Fitting a nanobody to a PPOX class oxidoreductase

A tryptophan sits in a loop of our target, offering its broad ring to a binder, with a hydrophobic stretch of helix nearby. The target is a PPOX class F420-dependent oxidoreductase from Actinomycetota, and the binder is a nanobody. All structures and binding outcomes here are computed predictions, not measurements.

Target sequence: MPPTFADIAKSRYVLLTTFTKDGRPKPTPIWAAPDRDRLLVITEEKSWKVKRIRNNPQIMLAACDVRGRPKSDPVEATAAILDKSHTAAVYDAIGKRYGILGRVFNWFSKLRGGMENNVGLELRPAR

Starting nanobody: EVQLVESGGGLVQPGRSLTLSCAASGFTVSNALMGWYRQAPGKQRELVAAILKGGGFYADSVKGRFTISRDNAKNSIYLQMNSLRPEDTALYYCARIKLYSDGPPDYYWGQGTQVTVSS

Predicted complex (target, then binder):
Amino acid sequence: MPPTFADIAKSRYVLLTTFTKDGRPKPTPIWAAPDRDRLLVITEEKSWKVKRIRNNPQIMLAACDVRGRPKSDPVEATAAILDKSHTAAVYDAIGKRYGILGRVFNWFSKLRGGMENNVGLELRPAR
Amino acid sequence: EVQLVESGGGLVQPGRSLTLSCAASGFTVSNALMGWYRQAPGKQRELVAAILKGGGFYADSVKGRFTISRDNAKNSIYLQMNSLRPEDTALYYCARIKLYSDGPPDYYWGQGTQVTVSS
Repeated sequence: MPPTFADIAKSRYVLLTTFTKDGRPKPTPIWAAPDRDRLLVITEEKSWKVKRIRNNPQIMLAACDVRGRPKSDPVEATAAILDKSHTAAVYDAIGKRYGILGRVFNWFSKLRGGMENNVGLELRPAR
Repeated sequence: EVQLVESGGGLVQPGRSLTLSCAASGFTVSNALMGWYRQAPGKQRELVAAILKGGGFYADSVKGRFTISRDNAKNSIYLQMNSLRPEDTALYYCARIKLYSDGPPDYYWGQGTQVTVSS
């Protein structure tokens, strides 16, 4: 049976695939924290994945291991870039999902300017 | 080549103390994010404590009992474990933790040192 978005959301690590303008897939492993019916992600605002999402919010998600090797077939989803006012809440969600390592990650990221340089993504099931 | 060599494990009675050591080579520990993980039988490996520069972080189950520290001259990290309990029984791993801005960390692992707390 193909996986659902909810199945992917249970995975500790998620493989996020964004697409170039000419349709080439660009997979990256991410930390994703469940929040109701969506997943929250913190990432660099100036990253290529954010640029790709601005151009094409259609994405694919798969469960993956810590090295990004897929553990499931991909499912269609959509991504939206959250307003910067949500960045603190997204960090909190990551910290809650990943325990002490999540808190260390948040601390490290904020020391390197993450509140200024990072942005939240929300990932939702495809329509 | 990065290497991490743990030592100091053993069998101890509840309430006693142990100090674990981890000697690093192939990199300097002074600016690295370093941690101690443990894995009890039948359980997943968990982060116990982490150190970055002057800050230490602890799992709730060990706060007040365990202290992580670093000796830059010896390129080593330590875990002082006081008031040991049977539930602290586990294989303890030293790790270098490589964080990325938005994804899963990478790890360099030591071989592990066994700590057994039993009457």

Numbering is sequential along each chain, with no antibody scheme. Initially, binder L33, L47, L52, F57, I97 and L99 cover the target's helical residues I100, L101, V104, W107 and F108. In the binder's CDR3 loop, P104 and P105 rest on that tryptophan, W31. Each variant is built from and compared with the current lead, beginning with this design.

Q: What's the predicted binding outcome of L33M+L52Y+G103W?

A: A large reduction. Binder L33 in CDR1 and L52 in CDR2 originally lie against the helix, while G103 in CDR3 grazes target P29, I30 and W31. The variant has no reliable pose, so crowding by the new rings is only a guess.

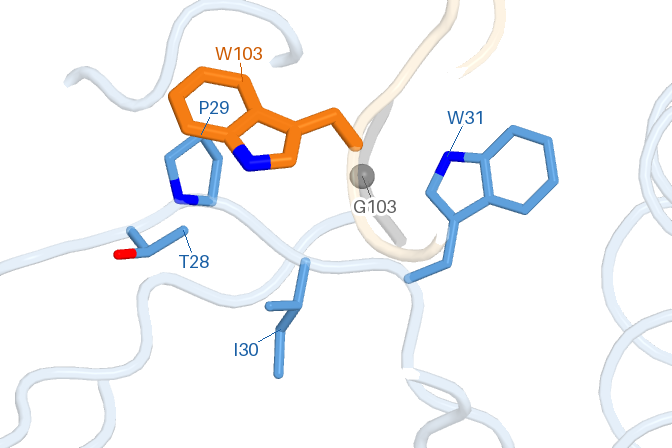
G103W near target P29, I30 and W31, with the old side chain gray, the new one orange and target residues blue. Throughout, dashed lines are the polar contacts of just the one model drawn; a bond that most other predictions lack is treated as absent in the text.

Q: Is predicted binding preserved, improved or reduced following F57V+Y58D+P104Y?

A: Reduced. In CDR2, V57 barely reaches the helix that F57 covered, and D58 makes no lasting contact. Binder Y104 hydrogen bonds to the backbone of target V66 and R67, but gives up proline's packing on Y13, I30 and W31. The lost packing may outweigh the new bonds.

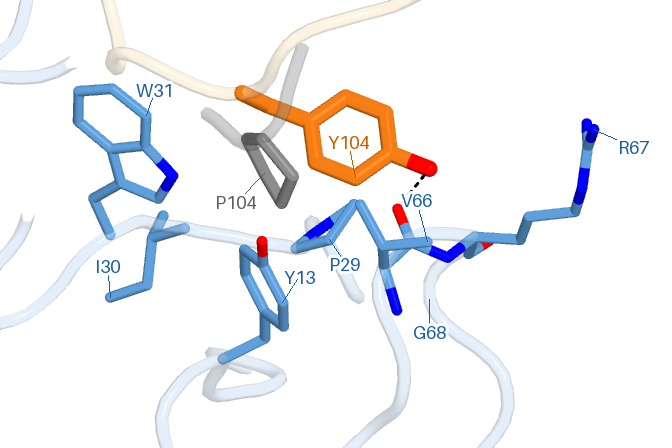
P104Y with target Y13, W31, V66 and R67.

Q: Does G55Y+D102T+P104F weaken or strengthen the modelled grip?

A: It strengthens it, making this the current lead. In CDR2, Y55 reaches target W107, where glycine had no stable contact. Binder F104 keeps all of proline's partners. T102 packs against target I30 and T43, giving up aspartate's hydrogen bonds and its salt bridge to K49. Extra nonpolar contact plausibly helps, though no single replacement can take the credit.

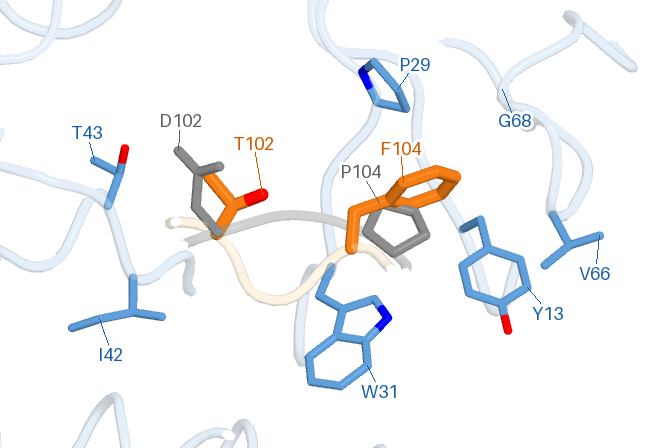
P104F and D102T with target Y13, W31, T43 and V66.

Q: How is F57G expected to bind relative to the current lead?

A: Likely worse. Binder F57 lies across target V104 and W107, whereas glycine only skims I100. Binder Y55 picks up contact with V104, but apparently cannot make up for the missing ring.

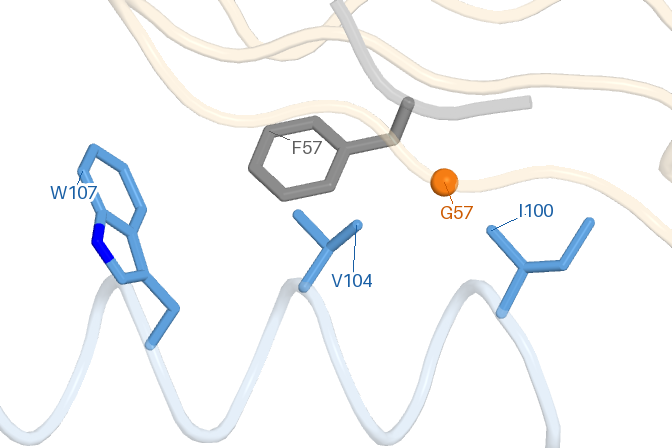
F57G beside target I100, V104 and W107.

Q: Suppose Y100A were present. Would the nanobody be a poorer predicted binder?

A: No, a far better one, and it becomes the current lead. Tyrosine and alanine at this CDR3 position both just brush target F105, so the contacts don't explain the gain. Perhaps a small residue lets the loop settle more easily.

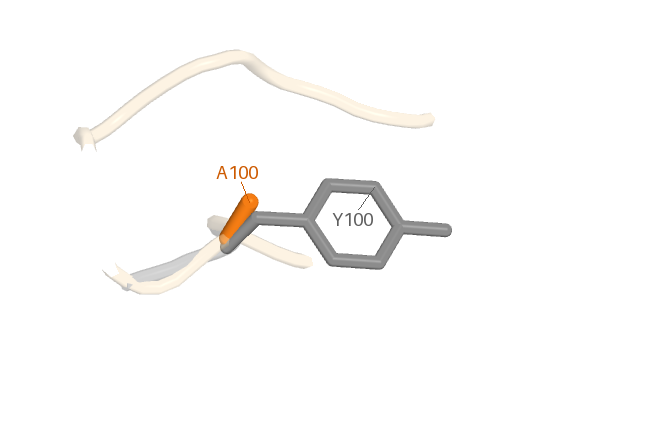
Y100A, with no target residue close enough to draw.

Q: What's the computed outcome of I97Q+A100K+S101G?

A: A large reduction, with no trustworthy pose. In the current lead, binder I97 contacts target L101, S101 meets target E44, and A100 hardly participates. A polar glutamine facing leucine, a long lysine or a looser backbone could each be responsible.

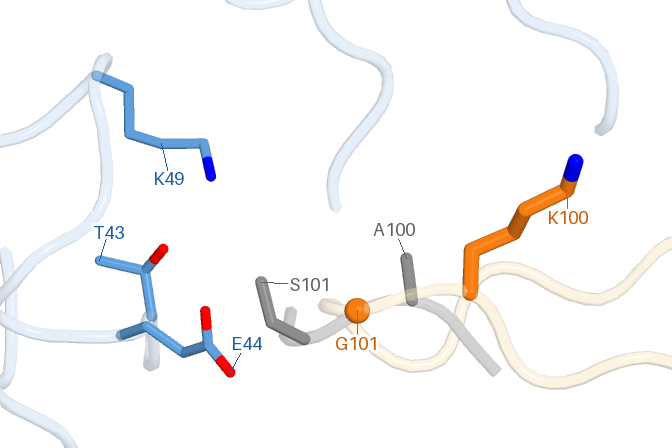
S101G and A100K with target T43, E44 and K49.

Q: Is modelled binding preserved, improved or reduced following P105A?

A: Greatly reduced. Binder P105 nestles against target Y13, W31 and L101, while alanine makes only glancing contact. Its neighbors T102, F104 and Y107 also lose some packing, and new hydrogen bonds elsewhere in the loop don't compensate. Proline probably both fills this spot and braces CDR3.

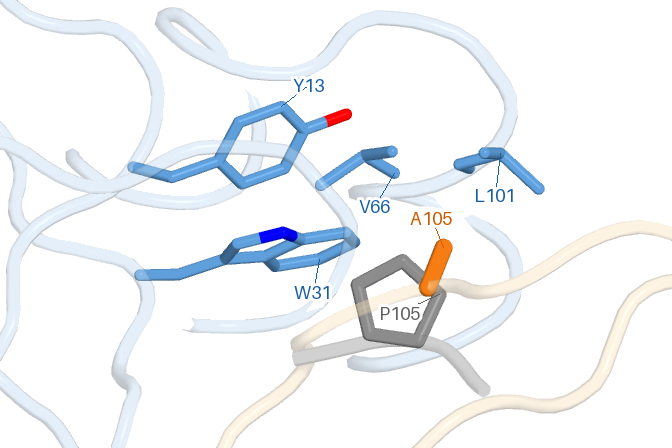
P105A among target Y13, W31, V66 and L101.

Q: Does P105Y weaken or strengthen the predicted grip?

A: It weakens it sharply. Tyrosine keeps target W31 and L101 as partners and hydrogen bonds to the backbone of L101 and F105, but loses Y13. Binder K53, L99 and Y107 shed contacts too. Since both alanine and tyrosine fare badly, proline's particular shape and rigidity seem to matter.

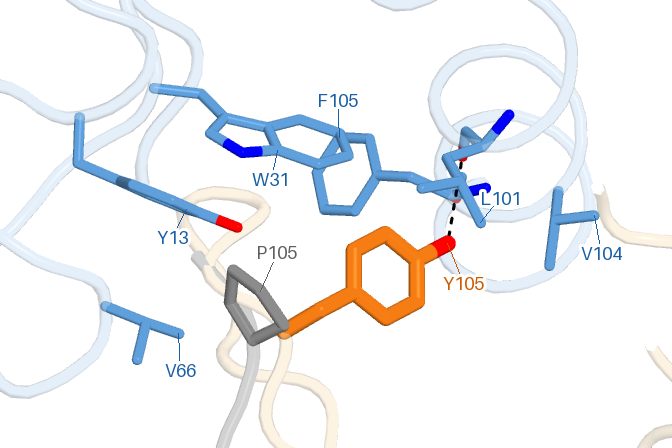
P105Y with target Y13, W31, L101 and F105.

Q: What is expected of L33V+Y55R+Y107N relative to the current lead?

A: Binding is likely much impaired. Binder V33 contacts target F108 instead of V104, and R55 still leans on target W107. In CDR3, N107 loses the tyrosine's hold on target V66. Both shortened side chains may cover their hydrophobic partners less well, but the effects can't be separated.

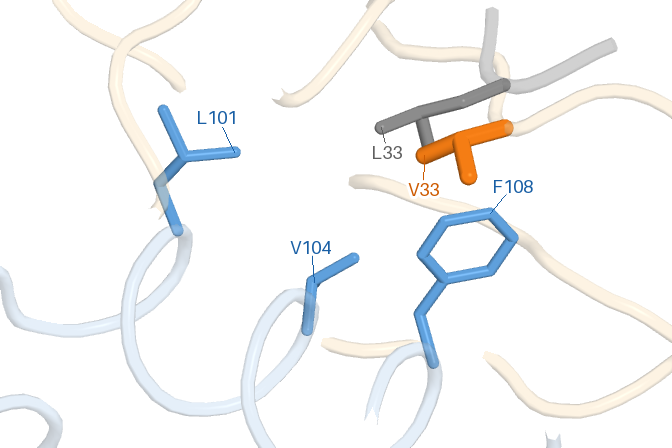
L33V with target L101, V104 and F108.

Q: Suppose A100F+S101R+F104V were present. Would predicted binding be poorer?

A: Yes, far poorer. Binder R101 turns serine's contact with target E44 into a salt bridge, and binder D106 forms another with R67. However, F100 finds no steady partner, and V104 loses phenylalanine's reach to target P29 and I30. Charge pairing appears a poor substitute for that fit.

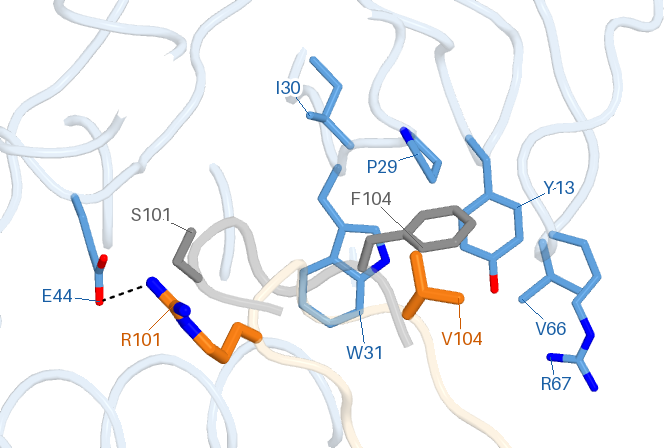
F104V and S101R with target Y13, P29, I30, E44 and V66.

Q: What's the modelled outcome of A50Y+Y55F+G103L?

A: A large reduction, and the nanobody can't be placed with confidence. Binder A50 in CDR2 had been just touching target V104, and G103 just touching W31 and F105, so larger residues may not fit. Y55F also removes a hydroxyl from the ring facing target W107.

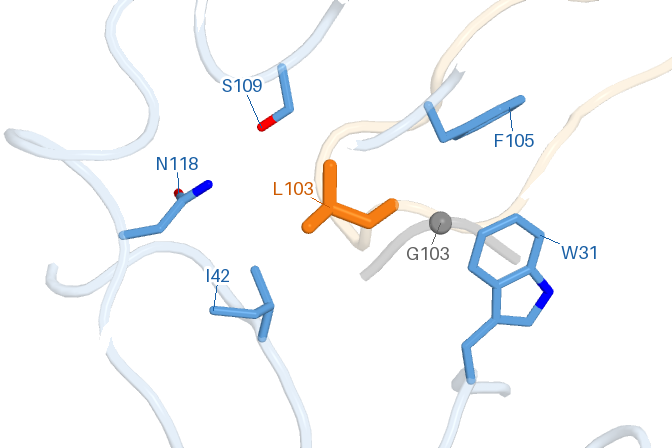
G103L with target W31, I42 and F105.

Q: Is computed binding preserved, improved or reduced following L52D+Y107G?

A: Severely reduced, with no dependable pose. Binder L52 normally sits against target W107 and F108, where burying a charged aspartate should be costly. Glycine also removes the binder ring that covers target V66. Either change could contribute.

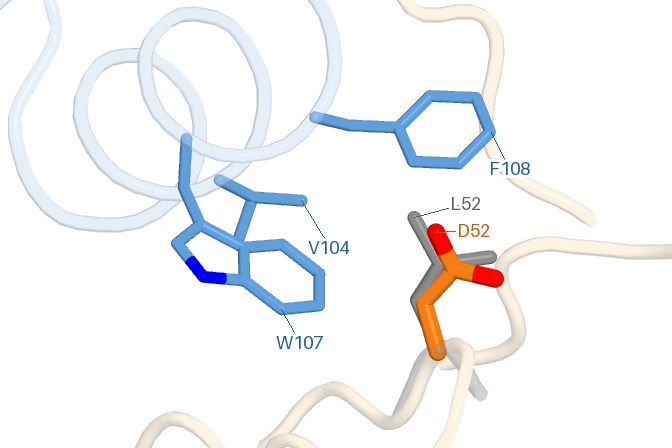
L52D laid onto the earlier design's pose, with target V104, W107 and F108.

Q: Would L52Y+A100F weaken or strengthen the expected grip?

A: It would weaken it greatly. Binder Y52 keeps target W107 and F108 and adds L111 and R112, while F100, like alanine, only grazes target F105. Meanwhile, binder L47 and I97 both lose target L101. The added bulk may shift the nanobody along the helix.

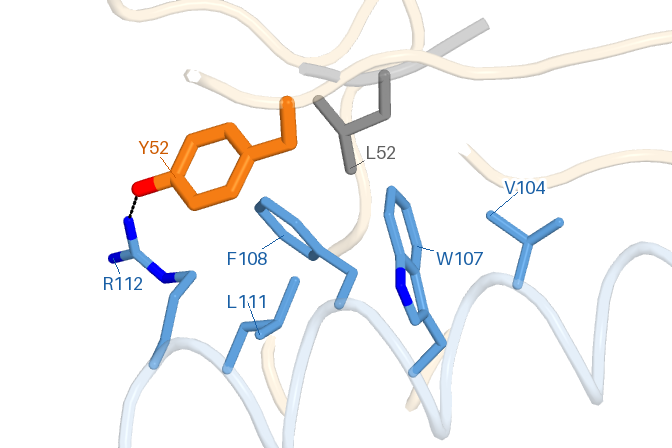
L52Y with target W107, F108, L111 and R112.

Q: How is A100G+D106S expected to compare with the current lead?

A: It likely binds better, and it takes over as the current lead. Neither CDR3 position engages the target much before or after, so the effect looks indirect. Binder S101 gains a hydrogen bond to target K49, and T102 gains one to the W31 backbone while leaving T43. Either replacement might let the loop adjust.

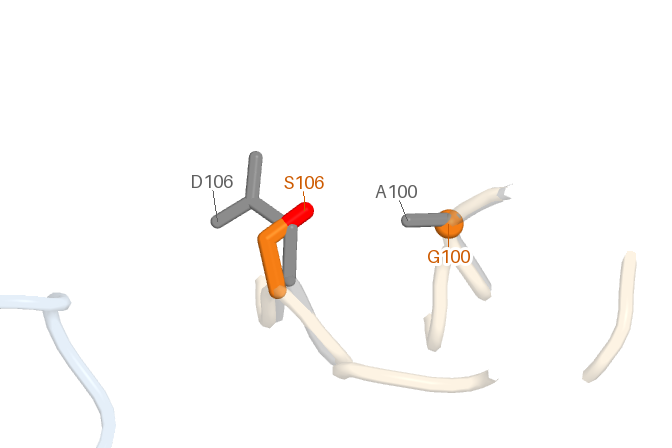
A100G and D106S, with no target residue near enough to show.

Q: Suppose T102I were present. Would modelled binding be poorer?

A: Yes, much poorer. Binder T102 fits against target I30 and V41 and hydrogen bonds to the W31 backbone. Isoleucine trades all this for packing on T43, and the bond from binder S101 to target K49 disappears. The site seems to suit threonine's compact mix of hydroxyl and methyl groups.

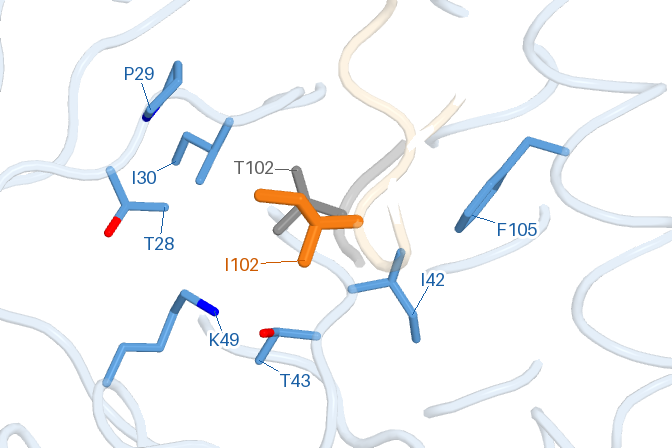
T102I with target I30, T43 and K49.

Q: What's the predicted outcome of A59L+T102L?

A: A large reduction. Binder position 59 in CDR2 only skims target I100 either way. L102 loses threonine's contacts and scarcely reaches target P29, while binder S101 lets go of E44 and K49. Given the isoleucine result, T102L is the likelier cause.

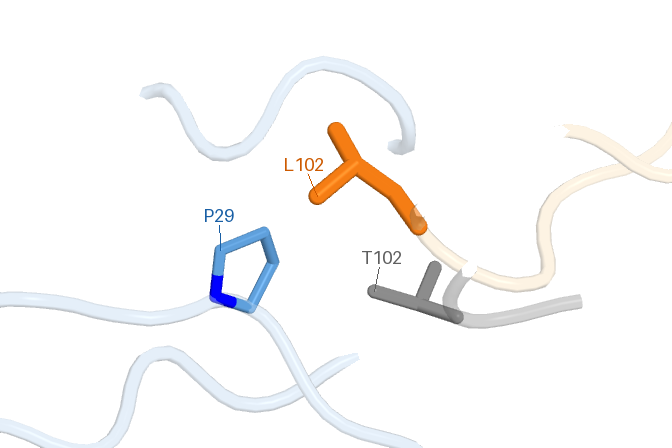
T102L near target P29, with the old binder laid onto the new pose.

Q: Is predicted binding preserved, improved or reduced following G103L alone?

A: Greatly reduced. Where glycine lightly touched target W31 and F105, leucine packs against I42. But binder T102 loses its bond to W31, and K53 and I97 lose their helix contacts. Every variant that enlarges position 103 fares badly, suggesting that the loop needs glycine's small size or backbone freedom.

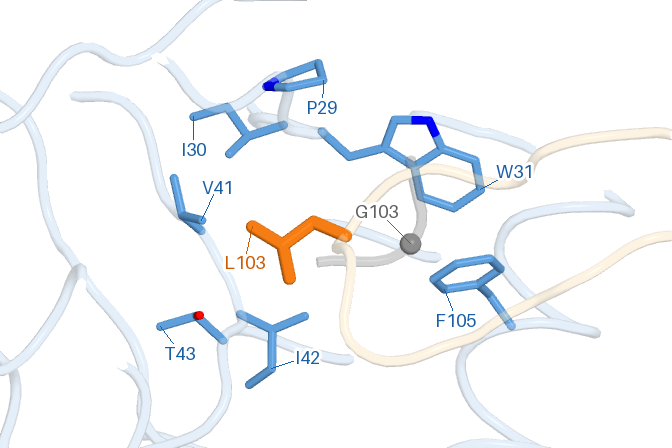
G103L with target W31, V41, I42 and F105.

The best design overall carries G55Y+Y100G+D102T+P104F+D106S. It is predicted to bind far better than the starting nanobody, and its interface is modelled with confidence.

Final sequence: EVQLVESGGGLVQPGRSLTLSCAASGFTVSNALMGWYRQAPGKQRELVAAILKGYGFYADSVKGRFTISRDNAKNSIYLQMNSLRPEDTALYYCARIKLGSTGFPSYYWGQGTQVTVSS

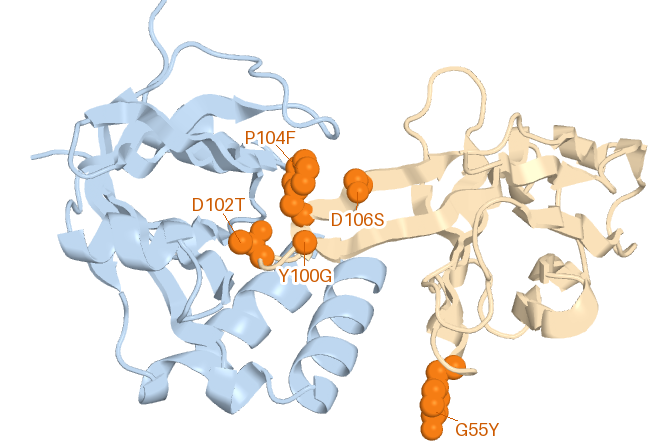
The whole final complex, with the target pale blue, the binder pale orange and side chains that differ from the start as orange spheres.

So what does this target want? Along its helix, the predictions favor a hydrophobic cover. Binder L33, L47, L52, I97 and L99 supply aliphatic side chains, while the rings of Y55 and F57 meet target W107. Removing the ring at 57 hurts on its own, and variants that put charge or extra bulk at 52 fare poorly, though always alongside other replacements.

Around target W31, they favor a closely fitted CDR3: S101 bonding to target K49, a small polar threonine at 102, glycine at 103, phenylalanine at 104, proline at 105, and Y107 against target V66. Binder position 100 does best when small, despite hardly touching the target. Avoid larger hydrophobic residues at 102 and 103, keep the proline at 105, and be wary of a new salt bridge or hydrogen bond that comes at the cost of existing packing.